Changing a minibinder against a DUF6950 protein

The target, a DUF6950 domain-containing protein from Phyllobacteriaceae, had this sequence: MDTLYAHLHRWMAEPFVWGKSDCMLVLADYLIALGYPDAAAKWRDQYDSALSCQKVSGFLNDPAGVMGEAAASIGLEPTSGPDRGDVGVVRIRDQDGIKLMGAVCLGKNWALKGEYTVVICKPLEILAAWKVDRA

The 78-residue minibinder started as: SLEEFVKGLNYEKRIEFFVILNQLNLEEQKELLKAFIKALEKKIKENGGSPEAEFNRKVLEALKKVLERVEERIKEQQ

Predicted complex (target, then binder):
């Protein structure tokens, strides 16, 4: 079974939990399954809400910066042409409005772990992306 | 139809389902999820203990959790 698809189906089945299985940490889990180091080790279990996530990591105000540092720490290179399995920060519209989210590329569509459901859509904008060679 | 869709359900069809689901409002999502769950339950009963039925049971379990979250969100907006 394809690692990306296995993780997407895990995201679909499991609840969103800040500091355990949120939009940032589920991407780190996917990368660990591909053999990368844990880019999010310092954040696990360190916050339990959107507010505390921002206080601990700064993610909500600058997701591209935060994910960029994490990506660099495990050797991922930036890309302007993301392909299936690459990770990034995208702008989306959902039922809560427009937001920036960590996501994985499926091609034209990107997948992300939202608070209420997995979101799979064509994003409004790709702010930053990093090549995942092991995907 | 959903009965056609659940024949030979696979990972790609699950992705397609979520693309459609994410375009709907909460009430529409609830109704689509209920219909898909019903179609899967019927298919599982038809296929018994086959490997296809086992995969469909895992999908069914996940969809029920999604439905719970959608129903919770609807209540939060009331």
């Amino acid at each position: 079974m394809d690692t990306l698809y296995a993780h997407l189906h895990r995201w679909m089945a499991e609840p969103f939990v800040w500091g355990k299985s949120d939009c940032m940490l589920v991407l780190a889990d996917y990368l660990i399954a591909l053999g990368y180091p844990d880019a999010a080790a310092k954040w696990r279990d360190q916050y339990d809400s959107a507010l505390s996530c921002q206080k601990v990591s700064g993610f909500l105000n600058d997701p591209a910066g935060v994910m960029g540092e994490a990506a660099a720490s495990i050797g991922l290179e930036p890309t302007s042409g993301p392909d299936r399995g690459d990770v990034g920060v995208v702008r989306i519209r959902d039922q809560d409005g427009i937001k920036l989210m960590g996501a994985v590329c499926l091609g034209k569509n990107w997948a992300l772990k939202g608070e209420y459901t997995v979101v799979i859509c064509k994003p409004l904008e790709i702010l930053a992306a990093w090549k995942v060679d092991r995907a | 139809s959903l009965e056609e869709f659940v024949k030979g359900l696979n990972y790609e069809k699950r992705i397609e389902f979520f693309v459609i689901l994410n375009q709907l409002n909460l009430e529409e999502q609830k109704e689509l999820l209920k219909a898909f769950i019903k179609a899967l339950e019927k298919k599982i009963k038809e296929n018994g203990g086959s490997p296809e039925a086992e995969f469909n049971r895992k999908v069914l379990e996940a969809l029920k959790k999604v439905l719970e979250r959608v129903e919770e969100r609807i209540k939060e907006q009331q």

The site on the target combined a helix bearing Tyr5, His9, Met12 and Ala13, a strand running from Val118 to Ile120, and loop residues including Asp2, Gln95, Asp96, Leu106 and Tyr116. The binder faced it mainly with its second and fourth helices. Every structure and effect described here is a model's prediction, untested by experiment. Each mutant was made from, and compared with, the best binder so far, called the parent sequence.

The first mutant combined Asn22 to Asp with Lys65 to Tyr. Asn22, in helix 2, hydrogen-bonded to the target backbone at Val118 and Ile120, while Lys65, in helix 4, grazed the target's Ala13. It ranked far worse, with no reliable binding position found. An amide can both donate and accept hydrogen bonds at a strand edge, whereas charged Asp only accepts, though the bulky Tyr could also have been responsible.

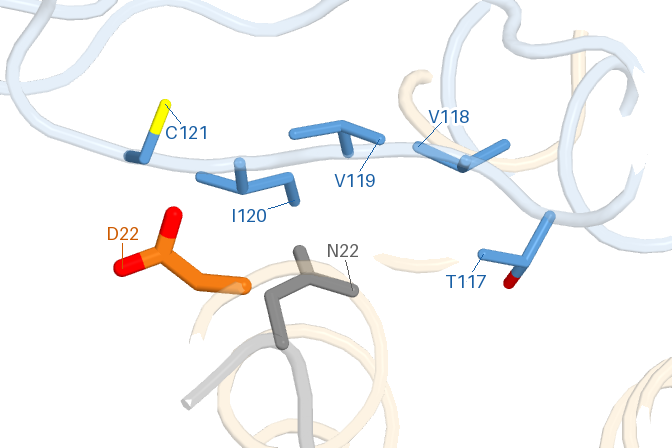
Asn22 to Asp, overlaid on the parent's pose near target residues Val118 to Ile120, with the old side chain gray, the new one orange and the target blue. Each close-up shows one of several predicted models, with close polar atoms joined by dashes; the text counts only contacts that most of the models share.

Next came Arg14 to Glu in helix 2, where Arg had hydrogen-bonded to the target's His9 and lain against Met12. Predicted binding was improved, and this became the parent sequence. Glu kept those contacts, while the binder's Ala62 reached the target's Met12 and its Glu76 hydrogen-bonded to Tyr116. Removing a long, positive side chain may have let the helices settle more comfortably.

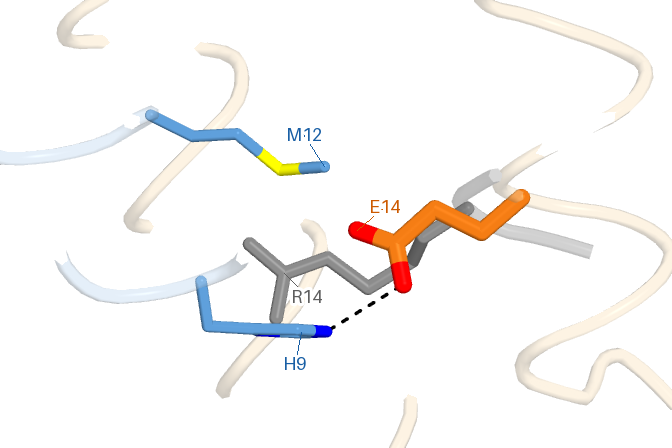
Arg14 to Glu beside the target's His9 and Met12.

Leu24 to Phe was paired with Arg73 to Lys. The loop residue Leu24 bonded through its backbone to the target's Gln95; Arg73, in helix 4, formed a salt bridge with the target's Asp96 and leaned on Tyr116. Predicted binding was essentially unchanged. Both replacements preserved these contacts, plausibly because a backbone bond needs no particular side chain and Lys is also positive. The binder's Glu76 lost its hydrogen bond at no evident cost.

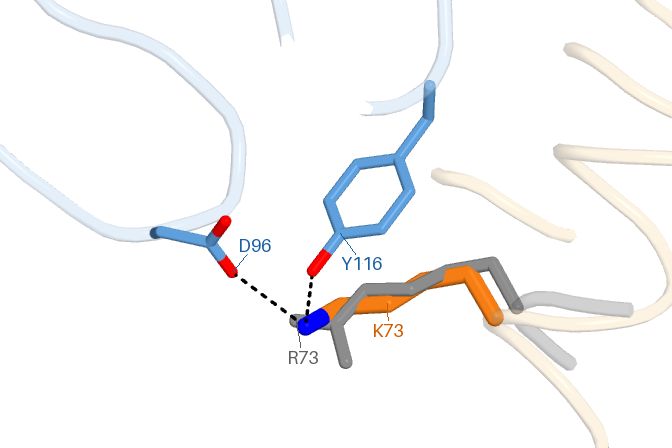
Arg73 to Lys with the target's Asp96 and Tyr116.

Leu24 to Phe returned alongside Ile15 to Val. In helix 2, Ile15 nestled among the target's Tyr5, Leu106 and Ile120. The result was a large predicted loss. Val reached only Leu106, and Phe24 no longer held Gln95. Since Phe24 had been tolerated before, the shorter Val was the likelier cause, leaving a hydrophobic patch underfilled.

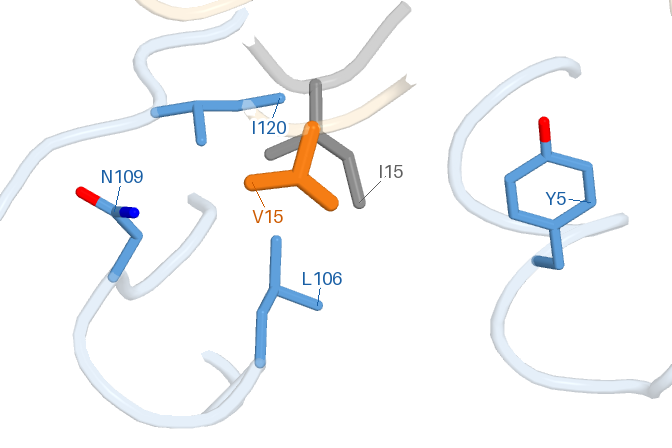
Ile15 to Val among the target's Tyr5, Leu106 and Ile120.

Another mutant carried Val19 to Ile and Arg73 to Ile. Val19, in helix 2, rested on the target's Ile120, and Arg73 paired with its Asp96. This one came out behind in the prediction. Ile19 still met Ile120 and Ile73 still met Tyr116, but the salt bridge was gone, as was the hydrogen bond from the binder's Glu76. Losing the charge pair seemed a reasonable explanation, although Ile19 may have contributed.

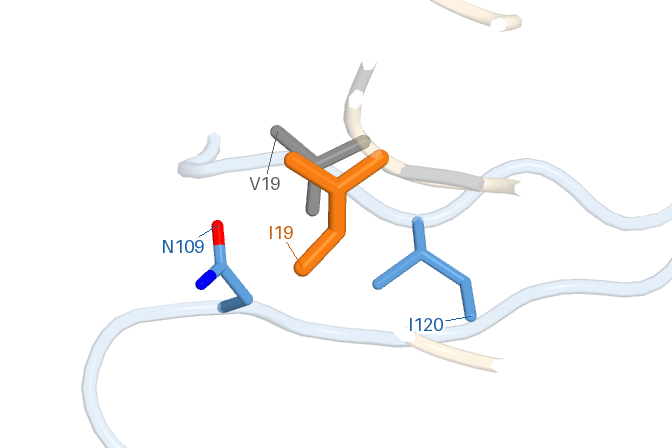
Val19 to Ile near the target's Asn109 and Ile120.

Val19 to Ile, at the same contact with Ile120, was then combined with Gln29 to Trp. Gln29, in helix 3, only brushed the target's Gln95. Predicted binding was sharply reduced, and the model could not place the binder with confidence. The large indole may have crowded the target loop or disturbed the binder's fold, but Ile19 was never tried alone.

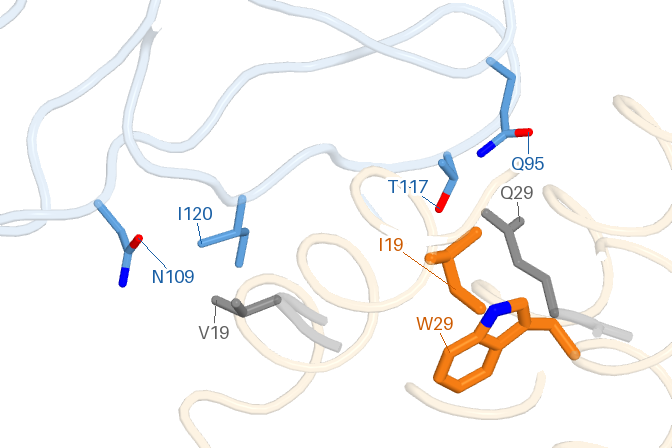
Gln29 to Trp and Val19 to Ile, overlaid on the parent's pose near the target's Gln95 and Ile120.

Phe18 to Met and Ala62 to Thr came together. Phe18, in helix 2, spanned the target's Met12, Val118 and Ile120, and Ala62, in helix 4, touched Met12. The mutant ranked better, and both changes were carried forward. Met18 kept Met12 and Ile120, while Thr62 added packing and a hydrogen bond to the target's His9. The binder's Glu14 let go of Met12, and its Glu76 of Tyr116. Either the flexible Met or the new hydroxyl could have brought the benefit.

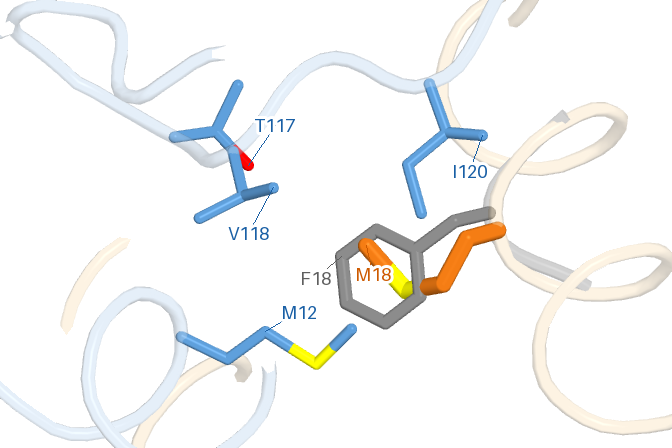
Phe18 to Met against the target's Met12, Val118 and Ile120.

Asn22 to Glu and Arg73 to Glu altered the residues that bonded to the target's strand backbone and to its Asp96, respectively. The pair came out far behind in the prediction. Glu22 still lay against the target's Val119 but lost the backbone bonds, and Glu73 had no lasting contact. As with Asp, an acid at 22 probably could not replace the amide, and Asp96 would be expected to repel one at 73.

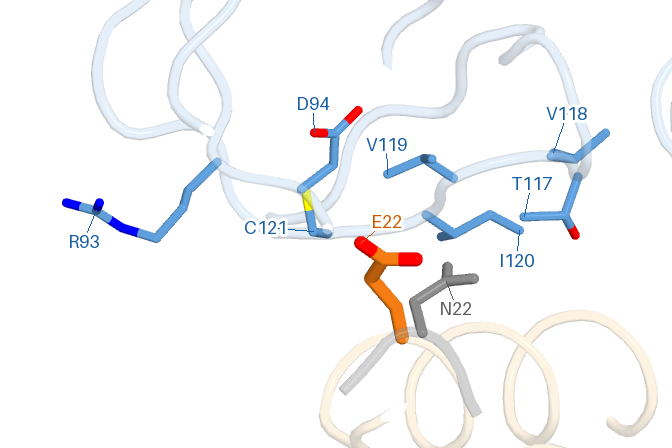
Asn22 to Glu along the target strand from Val118 to Ile120.

Glu14 to Asp was tried with Phe55 to Gln. By now Glu14 both hydrogen-bonded to and lay against the target's Tyr5 and His9, and Phe55, in helix 4, also met Tyr5. A large predicted loss followed. Asp kept the hydrogen bonds without the packing, Gln hardly reached Tyr5, and the binder's Ile15 lost the target's Leu106. Both changes removed nonpolar surface around Tyr5, which may have mattered more than the surviving bonds.

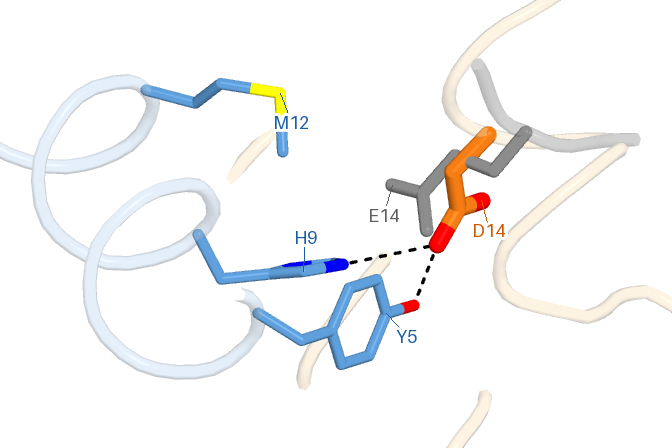
Glu14 to Asp beside the target's Tyr5, His9 and Met12.

The next changes were Asn25 to Gln and Arg69 to His. Asn25 skimmed the target's Gln95 from a loop; Arg69, in helix 4, hydrogen-bonded to the target backbone at Met12 and Ala13 and rested on Ala13. The ranking hardly moved. Gln25 stayed peripheral, the binder's Lys58 reached the target's His9, and His69 kept the backbone bonds, suggesting that another donor could stand in for Arg.

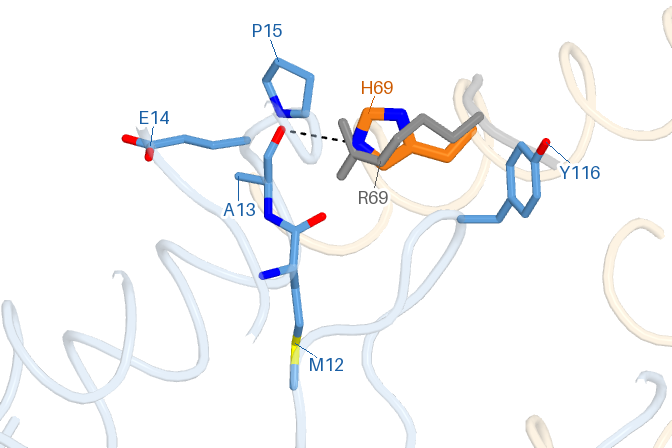
Arg69 to His near the target's Met12 and Ala13.

Val59 to Ala changed a helix 4 residue that sat against the target's His9. Predicted binding was reduced. Ala scarcely reached His9, and although the binder's Met18 and Thr62 picked up the target's Val118 and Ala13, respectively, the smaller side chain probably left a gap.

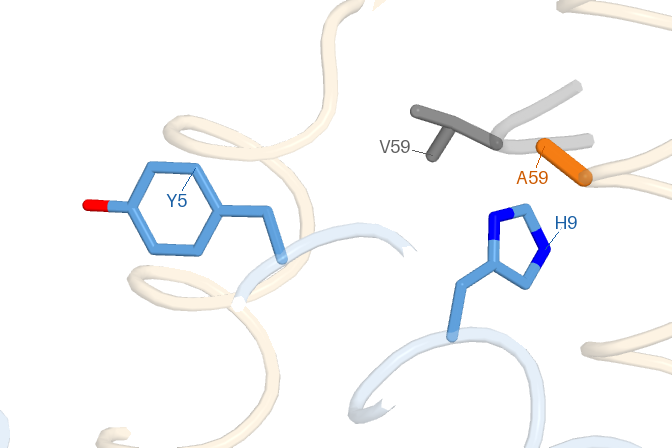
Val59 to Ala near the target's Tyr5 and His9.

Tyr11 to Phe removed the hydroxyl from a helix 2 ring lying on the target's Tyr5. There was no clear predicted gain or loss. Phe kept Tyr5 and added the target's Leu8, and the binder's Lys58 touched His9. The hydroxyl appeared dispensable.

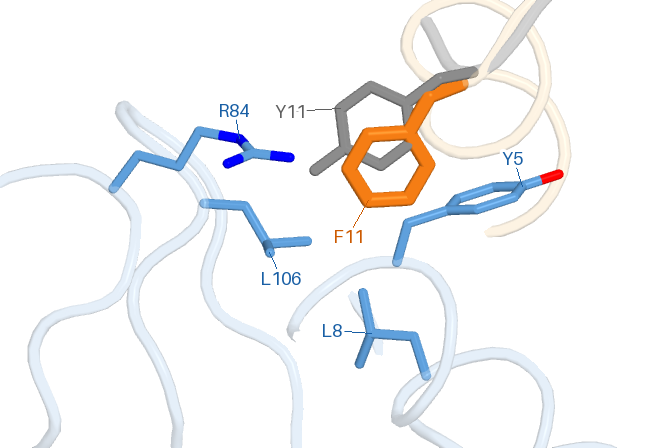
Tyr11 to Phe beside the target's Tyr5 and Leu8.

Val59 to Met revisited the contact with the target's His9. It ranked worse than the parent sequence. Despite its length, Met made only glancing contact with Tyr5 and His9. With both a smaller and a longer residue behind, the compact, branched shape of Val seemed to fit this space best.

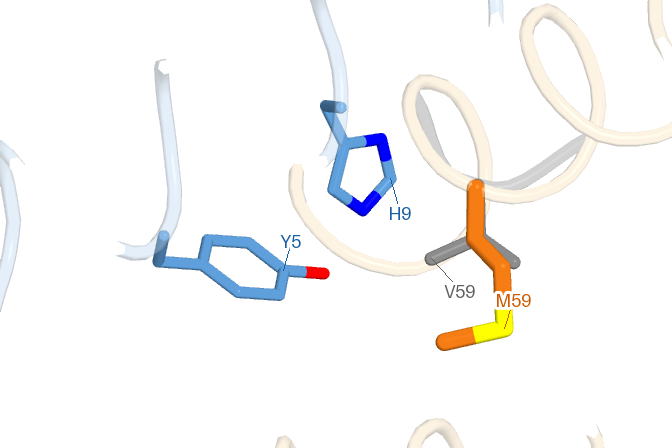
Val59 to Met near the target's Tyr5 and His9.

Tyr11 to Lys was combined with Glu14 to Leu. Both old residues lay on the target's Tyr5, and Glu14 also hydrogen-bonded to Tyr5 and His9. This mutant came out ahead in the prediction and became the parent sequence. Lys11 stayed on Tyr5 and formed a salt bridge with the target's Asp2, while Leu14 covered Tyr5 and Met12. The binder's Met18 gained Val118 and its Thr62 gained Ala13, though its Ile15 lost Leu106 and its Val59 lost His9. The new charge pair, the added hydrophobic cover or both may have helped; the hydrogen bonds at 14 were evidently not essential.

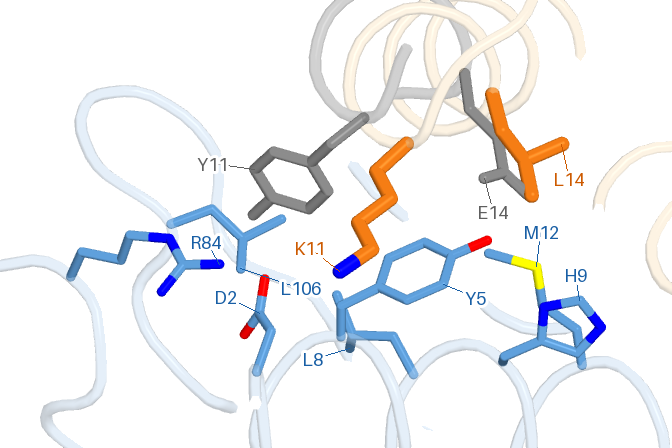
Glu14 to Leu and Tyr11 to Lys with the target's Asp2, Tyr5, His9 and Met12.

Val66 to Ile enlarged a helix 4 residue resting on the target's Met12. Predicted binding was about the same. Ile made only faint contact with Met12, so the extra carbon apparently found nothing useful to fill.

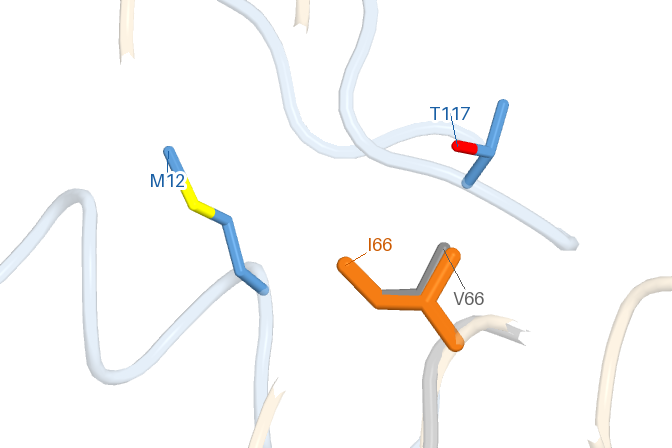
Val66 to Ile near the target's Met12 and Thr117.

Ala35 to Glu fell in helix 3, at a position with no persistent target contact. The mutant ranked far worse. Glu did not engage the target either, so the contacts offered no explanation; an effect on the binder's own fold was one possibility.

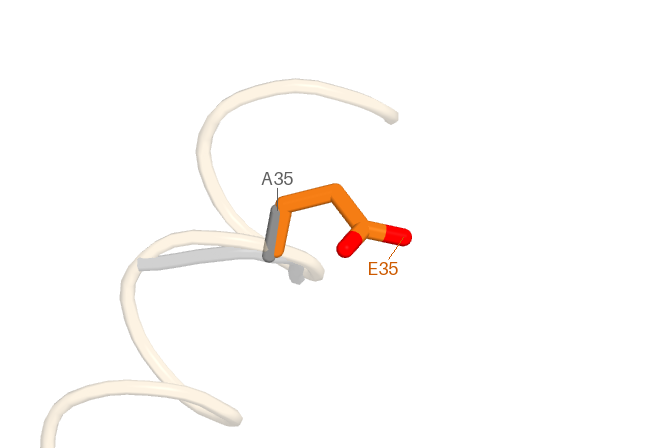
Ala35 to Glu, with no target residue close enough to be drawn.

Ile15 to Lys replaced a side chain that lay against the target's Ile120. Predicted binding was greatly reduced, and no dependable arrangement of the complex emerged. A charge would be costly to bury in this greasy patch. Together with the Val mutant, this suggested a need for a full-sized hydrophobic residue.

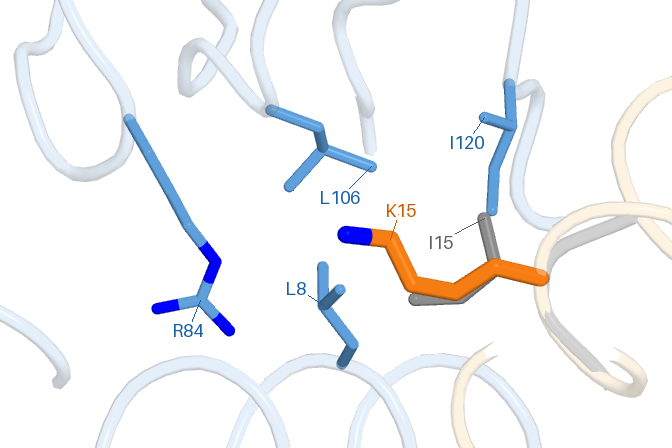
Ile15 to Lys, overlaid on the parent's pose near the target's Leu8, Leu106 and Ile120.

Glu54 to Asn was paired with Val66 to Ile. Both sat in helix 4, Glu54 making no regular target contact and Val66 meeting the target's Met12. The mutant was roughly level with the parent sequence. Asn54 stayed clear of the target and Ile66 again just grazed Met12, consistent with two tolerated changes.

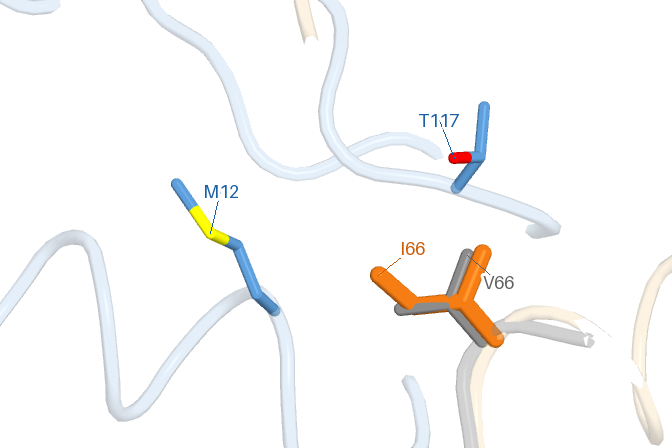
Val66 to Ile, from the double mutant, near the target's Met12 and Thr117.

Thr62 to Val came with Arg69 to Lys. Thr62 hydrogen-bonded to the target's His9 and touched Met12 and Ala13, whose backbone Arg69 bonded to. The predicted loss was large, and the binder's placement became uncertain. Val lacks the hydroxyl, and Lys may not reproduce the bonding geometry of Arg or His. Earlier designs had docked with Ala62, however, so the missing hydroxyl alone was an incomplete explanation.

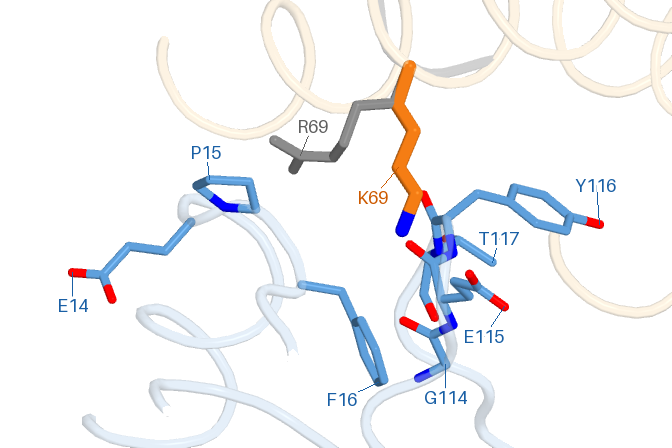
Arg69 to Lys, overlaid on the parent's pose near the target's Glu14, Pro15 and Tyr116.

The best design overall carried Tyr11 to Lys, Arg14 to Leu (by way of Glu), Phe18 to Met and Ala62 to Thr. It ranked far better than the start, with a confidently predicted interface, and read: SLEEFVKGLNKEKLIEFMVILNQLNLEEQKELLKAFIKALEKKIKENGGSPEAEFNRKVLETLKKVLERVEERIKEQQ

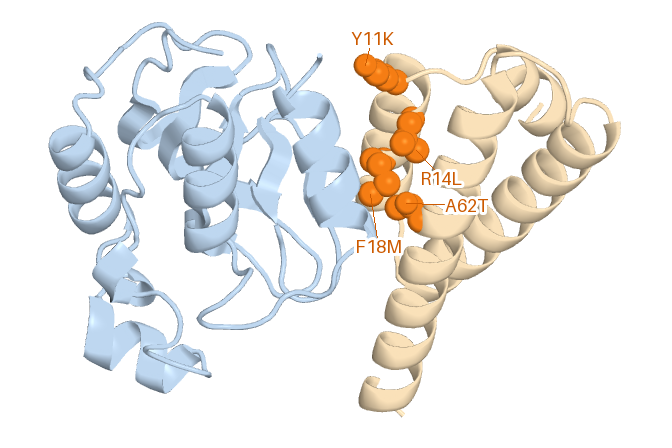
The final complex, with the target pale blue, the binder pale orange and side chains that differ from the start as orange spheres.

For this target, the predictions favored a hydrophobic center covering its Tyr5, Met12, Val118 and Ile120, supplied by the binder's Leu14, Ile15, Met18, Val19, Phe55 and Val66, with Val kept at 59. Around that center they favored well-matched polar groups on the binder: Asn22 for the target's strand backbone, Thr62 for its His9, Arg or His at 69 for the backbone at Met12 and Ala13, and positive residues at 11 and 73 for Asp2 and Asp96.

They argued against shrinking or charging binder position 15, resizing 59, and putting Glu at 35, even though it lay outside the interface. With less certainty, because the changes came in pairs, they also disfavored acids at 22, losing the positive charge at 73, stripping nonpolar surface from 14 and 55, Trp at 29, and Val62 combined with Lys69.